# A helical minibinder against bacterial aspartate 1-decarboxylase

The target is bacterial aspartate 1-decarboxylase, the enzyme that converts aspartate to β-alanine.

Target sequence: MERIMCKSKLHRATVTQAELYYEGSVTIDADLMDAADIIPYEKIQVVNINNGSRFESYAIQGKRRSGTICINGAAARNAAVGDHIIIITYANYTEEELKTFKPTIILMDKDNKIKDIKHTNEILEV

Starting binder, 66 residues: NEMDERELRRLLRQLRVLEERLEEVEREIEEAGGGEEYEYLKIVREAYRFRYDYTFERILEVLRRQ

Predicted complex (target, then binder):
């Protein structure tokens, strides 16, 4: 049996850009992608804390150390620059893989710099 | 078996990418020398170190199954 698990989270990211005329995607600072084990074109879920919207998209690599979080395409109508979001990835794990499973949770500051990294089941404030 | 070998190859590629990123971050830390960038880069390095160690442990698990 496989379970779908939260693989990683970018917790409380700040939207830096919203580009309606670009193909649907989310551009993410590549250091954040690497820290959260997200590869280009990987499916992501975005939850907007400010307005409650949720949408699915895929990741595109942005410039390292930029703090970039850009919502591209029609999803840009569901997010404003300055909104706080959670970017979540999921993966399927077998029972064997679950024996060593640890989620990766990236806590970010207001500039989308990594503040801390958690690898536990801690409940985090939004 | 074929599935274990494909997974092992994928994990080894991932480990090599993480190793290259760690080397680059280490050079960036040396170039920064101090200050806010230096302190931030140390956090970035720890993120890559964790992923490296986690990937390495996955490789060991695959090898144990053989």
């Amino acid at each position: 049996m496989e379970r779908i698990m939260c693989k990683s989270k970018l917790h409380r990211a700040t939207v830096t850009q919203a580009e309606l005329y670009y193909e649907g995607s989310v551009t993410i600072d590549a250091d954040l992608m690497d820290a959260a084990d997200i590869i280009p074109y990987e499916k992501i879920q975005v939850v907007n804390i400010n307005n409650g919207s949720r949408f699915e998209s895929y990741a595109i690599q942005g410039k390292r150390r930029s703090g970039t979080i850009c919502i591209n395409g029609a999803a840009a109508r569901n997010a404003a620059v300055g909104d706080h979001i959670i970017i979540i990835t999921y993966a399927n794990y077998t029972e064997e893989e679950l024996k060593t499973f640890k989620p990766t949770i990236i806590l970010m500051d207001k500039d989308n710099k990594i503040k801390d990294i958690k690898h536990t089941n801690e409940i985090l404030e939004v | 078996n074929e599935m274990d070998e494909r997974e092992l190859r994928r994990l080894l590629r991932q480990l090599r990418v993480l190793e290259e990123r760690l080397e680059e971050v280490e050079r960036e830390i040396e170039e920064a020398g101090g200050g806010e960038e230096y302190e931030y880069l140390k956090i970035v390095r720890e993120a890559y170190r964790f992923r490296y160690d986690y990937t390495f442990e996955r490789i060991l698990e695959v090898l144990r199954r053989q």

The target site includes an acidic patch (D31, D34 and D37, around A35), the neighboring basic pair R64 and R65, a stretch from N92 to T104, and a loop and strand from N112 to H119. The binder meets it with two helices. All structures and effects here come from prediction, with no laboratory measurement behind them. Each candidate is made from, and compared with, the best design so far, called the incumbent.

## The acidic patch

The first candidate combines R21->H in helix 1 with V44->R in helix 2. Binder R21 forms salt bridges with target D31 and D34, rests against target R64 and lies near target R65, while binder V44 only grazes D31. Computed binding goes down sharply. The binder cannot be placed reliably, and the effects of the two replacements cannot be separated.

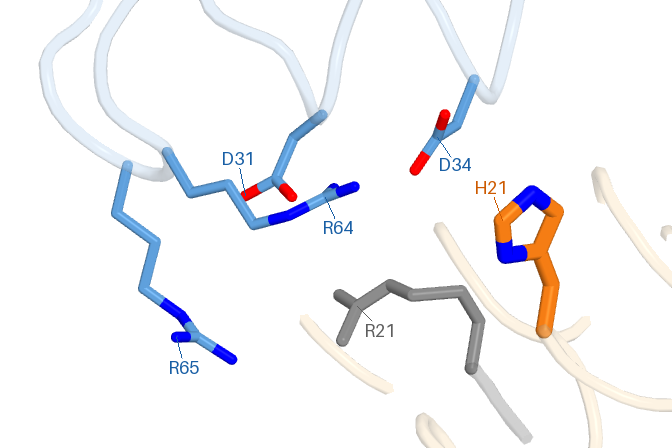
R21->H is shown with the old side chain in gray, the new one in orange, and target D31, D34, R64 and R65 in blue. In every panel, a dashed line is a polar contact in that particular model; only those that persist from model to model count as bonds in the text.

R51->N replaces a helix 2 arginine that lies against target D34, A35 and D37, hydrogen bonding to the D34 backbone and pairing with the charge of D37. The replacement is predicted to be harmful. No dependable bound arrangement emerges, but a short, neutral asparagine probably lacks the reach and charge this patch favors.

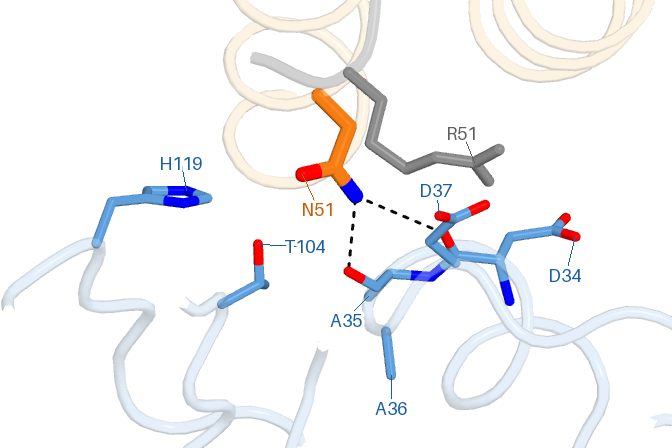
R51->N is shown near target D34, A35 and D37.

R51->A puts a methyl side chain in place of the same arginine facing target D34 and D37. Computed binding goes down steeply, and the binder's placement is again uncertain. Alanine suits a helix well, so the missing arginine contacts are a likelier cause than a disturbed fold.

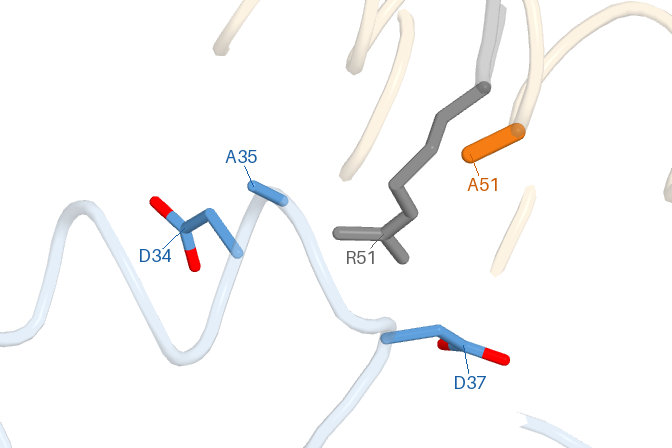
R51->A is shown with target D34, A35 and D37.

R21->W exchanges the arginine that bridges target D31 and D34 for a large aromatic residue. It is expected to hurt. The complex is too uncertain for contacts to be read, although tryptophan's bulk presumably cannot substitute for charge pairing.

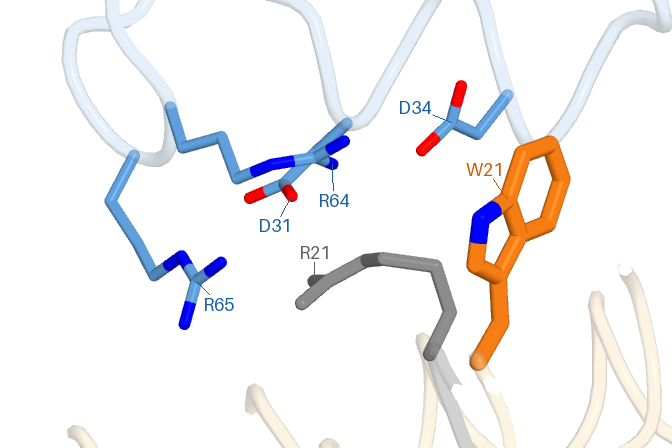
R21->W is shown among target D31, D34, R64 and R65.

V44->K introduces a long, positive side chain where valine just brushes target D31. This is predicted to be very harmful, and no reliable placement is found. Both candidates with a basic residue at binder position 44 fare badly despite the nearby aspartate, perhaps because there is little room there.

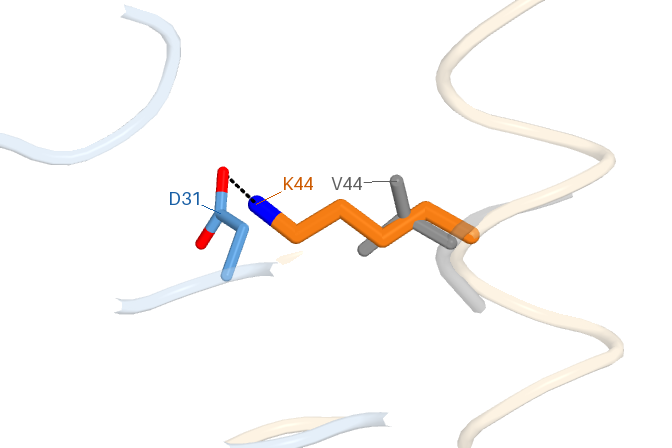
V44->K is shown beside target D31.

## The strand at target H119

F50->S replaces a helix 2 phenylalanine that leans on target H119. Computed binding goes up, and this candidate becomes the incumbent. Binder S50 touches target I117 and hydrogen bonds to H119 through both side chain and backbone. Elsewhere, binder A47 shifts from target A35 to I114, and binder R10 pairs with target E97. A small polar residue may let the helix settle closer to the strand.

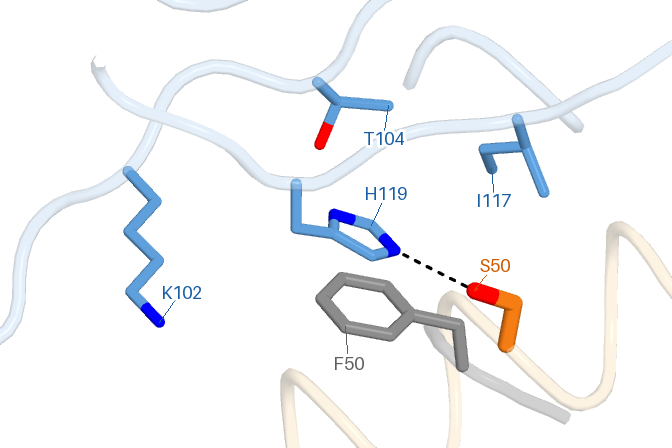
F50->S is shown with target K102, T104, I117 and H119.

## Charged surfaces around target D34 and E97

The next candidate pairs R21->H with Y48->E. In the incumbent, both binder residues lie against target D34, R21 making a salt bridge and Y48, on helix 2, a hydrogen bond. The pair is expected to hurt. H21 still touches D34 but without the bridge, and E48 brings a negative charge next to it. Lost attraction and added repulsion may both contribute.

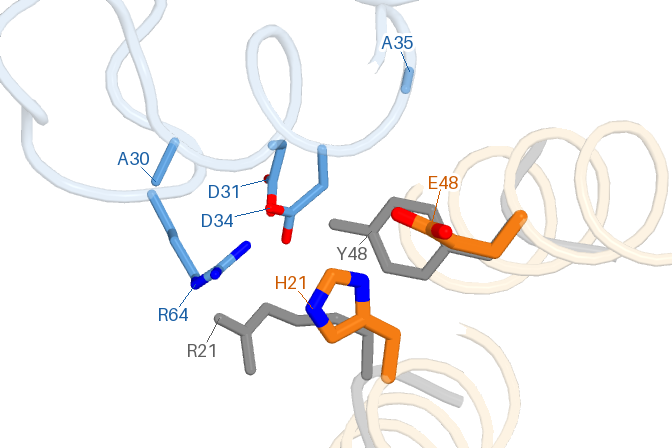
R21->H and Y48->E are shown near target D31, D34, A35 and R64.

M3->R changes a methionine at the start of helix 1 that rests on target T94. The replacement is predicted to be helpful and is carried forward. Binder R3 keeps the T94 contact and adds salt bridges to target E2 and E97, while binder R10 gives up its bridge to E97. Arginine probably suits this spot because its long stem packs like methionine while its tip reaches the carboxylates.

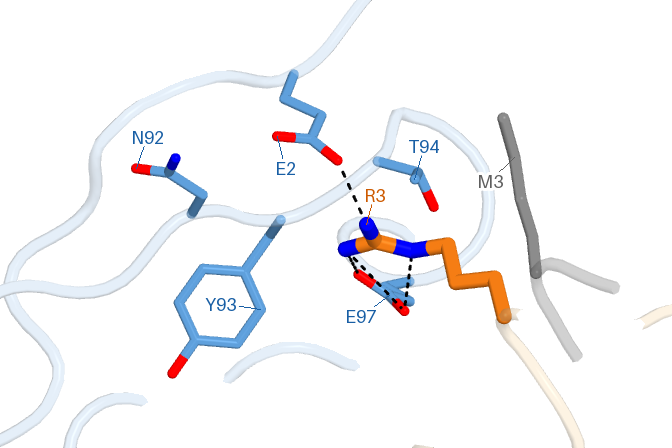
M3->R is shown with target E2, T94 and E97.

R21->E reverses the charge of a residue that pairs with target D34 while lying against the like-charged target R64. Computed binding goes down. Binder E21 gains a salt bridge to R64 but now sits near the negative D34, and binder Y40 loses its packing against target R65 and I114. In this mixed environment, complementing the aspartate appears to matter more than complementing the arginine.

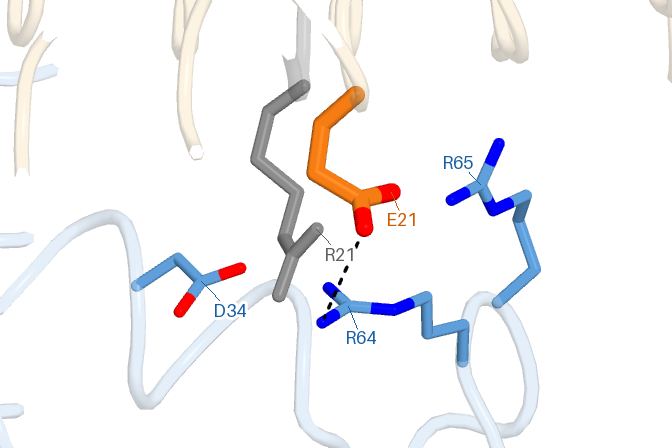
R21->E is shown with target D34, R64 and R65.

R51->P substitutes proline for the arginine that contacts target A35, D37 and the D34 backbone. It is expected to hurt badly, and the prediction settles on no trustworthy complex. Like asparagine and alanine, proline cannot form the salt bridge, and it may also distort helix 2.

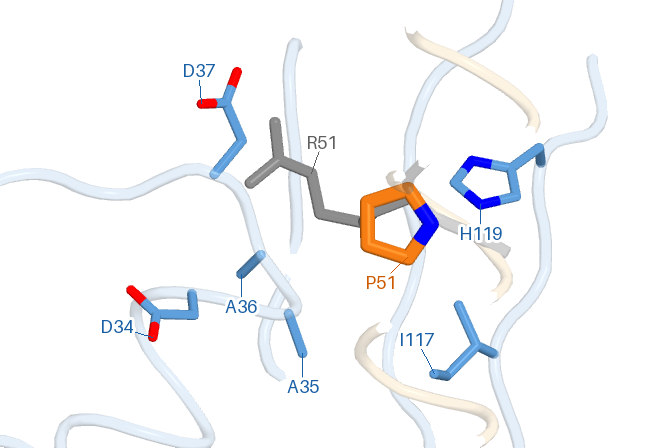
R51->P is shown near target D34, A35 and D37.

Q14->K alters a helix 1 glutamine that hydrogen bonds to target D37. The replacement is predicted to be harmless but brings no clear gain, so the incumbent stays. Binder K14 forms a salt bridge with D37, while binder Y48 loses a hydrogen bond to target D31 and target E97 switches partners from binder R3 to R10. These gains and losses may cancel.

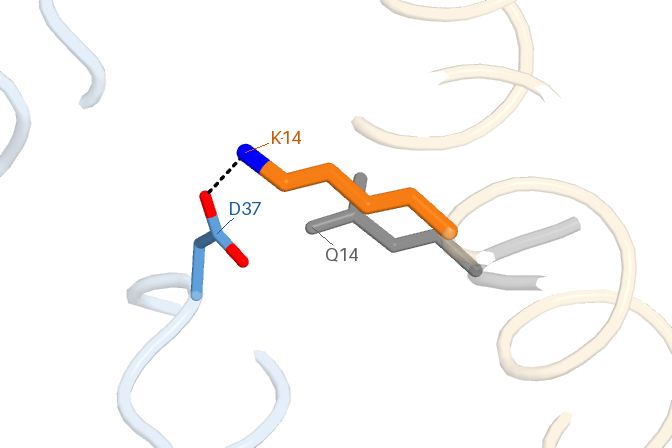
Q14->K is shown beside target D37.

## The stretch from target Y93 to T104

R65->Y changes the binder's own R65, which sits at the end of helix 2 against target E96. Computed binding goes down markedly. The tyrosine scarcely reaches E96, and binder A47 loses contact with target I114. Removing a positive charge near a glutamate may contribute, but these modest contact changes do not explain so large a drop.

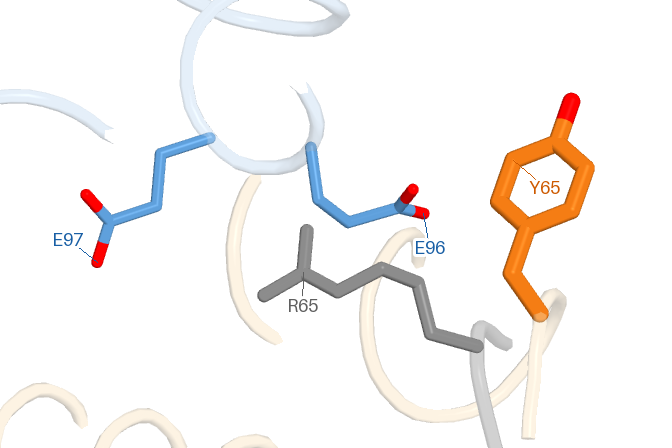
Binder R65->Y is shown with target E96 and E97.

E61->G removes a helix 2 side chain that touches target T100 and carries a negative charge close to target E96. It is expected to help, and the candidate becomes the incumbent. G61 makes little contact with T100, but binder R58 now lies against target Y93 and T100. Relief of repulsion and extra room for R58 plausibly outweigh glycine's usual cost in a helix.

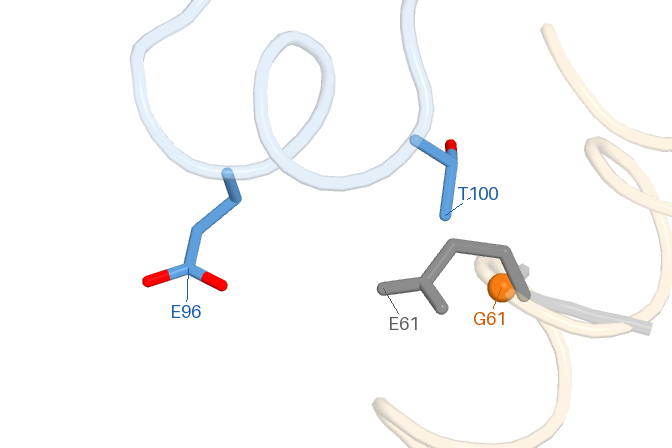
E61->G is shown with target E96 and T100.

Y54->Q replaces a helix 2 tyrosine that nestles against target F101, K102 and H119 and hydrogen bonds to the K102 backbone. This is predicted to be strongly harmful. Binder Q54 finds hydrogen bonds to target T104 and H119, but binder A47 and S50 lose their packing against target I114 and I117. The new polar contacts apparently cannot replace a broad ring that helps seat the helix.

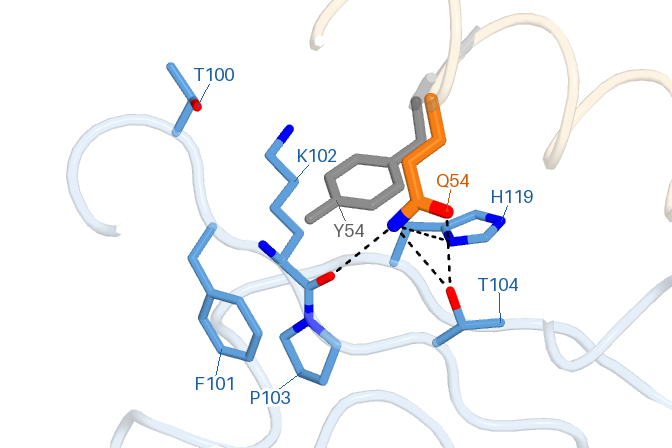
Y54->Q is shown among target F101, K102, T104 and H119.

E57->M and R58->V come together on helix 2. Binder E57 forms a salt bridge with target K102, while binder R58 lies against target Y93, T100 and F101 and hydrogen bonds to T100 and the E97 backbone. Computed binding is essentially unchanged, and the pair is not kept. Both new residues merely skim T100, so the contacts leave this tolerance unexplained.

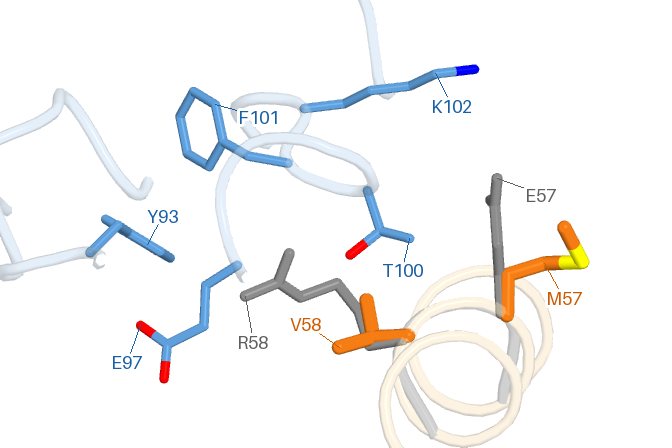
E57->M and R58->V are shown with target Y93, E97, T100, F101 and K102.

## Around target A35 and D37

Another candidate combines Q14->K with Y48->F. Binder Q14 hydrogen bonds to target D37, and binder Y48 rests on target D34 while hydrogen bonding to target D31 and R64. Computed binding goes up, and both replacements are kept. K14 forms a salt bridge with D37, and F48, lacking the hydroxyl, lies across D34 and A35. The earlier neutral result for Q14->K hints that the ring's packing contributes, but that result comes from a different incumbent, and Y48->F is not tested alone.

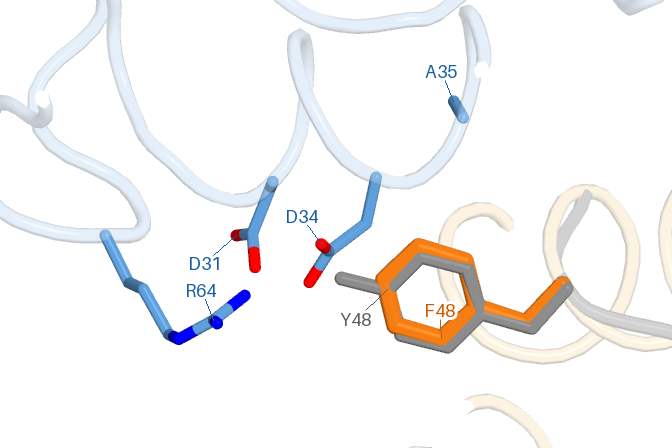
Y48->F is shown with target D31, D34, A35 and R64.

## The whole interface

The best design overall carries M3->R, Q14->K, Y48->F, F50->S and E61->G. Its computed binding is far above that of the starting binder, and its interface is predicted with confidence.

Final binder: NERDERELRRLLRKLRVLEERLEEVEREIEEAGGGEEYEYLKIVREAFRSRYDYTFERILGVLRRQ

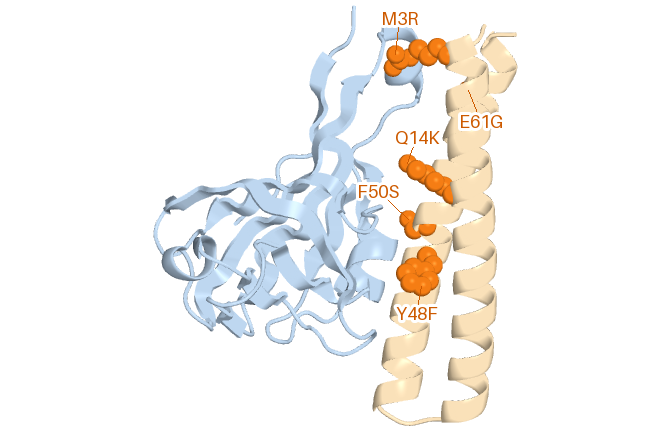
The final complex is shown with the target in pale blue, the binder in pale orange, and side chains that differ from the start as orange spheres.

The predictions favor long, positive binder side chains opposite the target's carboxylates. R51 at target D37 and R21 at target D34 have the most support, since every candidate that replaces either does worse. Arginine is also favored at binder position 3, facing target E2 and E97, and at binder position 65, facing target E96. Lysine at position 14 pairs with target D37, though it shows no gain alone.

Along helix 2, the predictions favor an aromatic ring at position 48 over target D34 and A35, a small hydrogen-bonding residue at 50 beside target H119, and tyrosine at 54 against target K102 and H119. Glycine is preferred to glutamate at 61. Binder Y40, I43 and A47 cover target I114, and binder E28 pairs with target R65, but these positions are untested. Binder E57 and R58 appear replaceable despite their contacts.

The predictions argue against negative binder residues near target D34 or E96, long basic residues at binder position 44, and giving up the ring at 54 for glutamine's hydrogen bonds.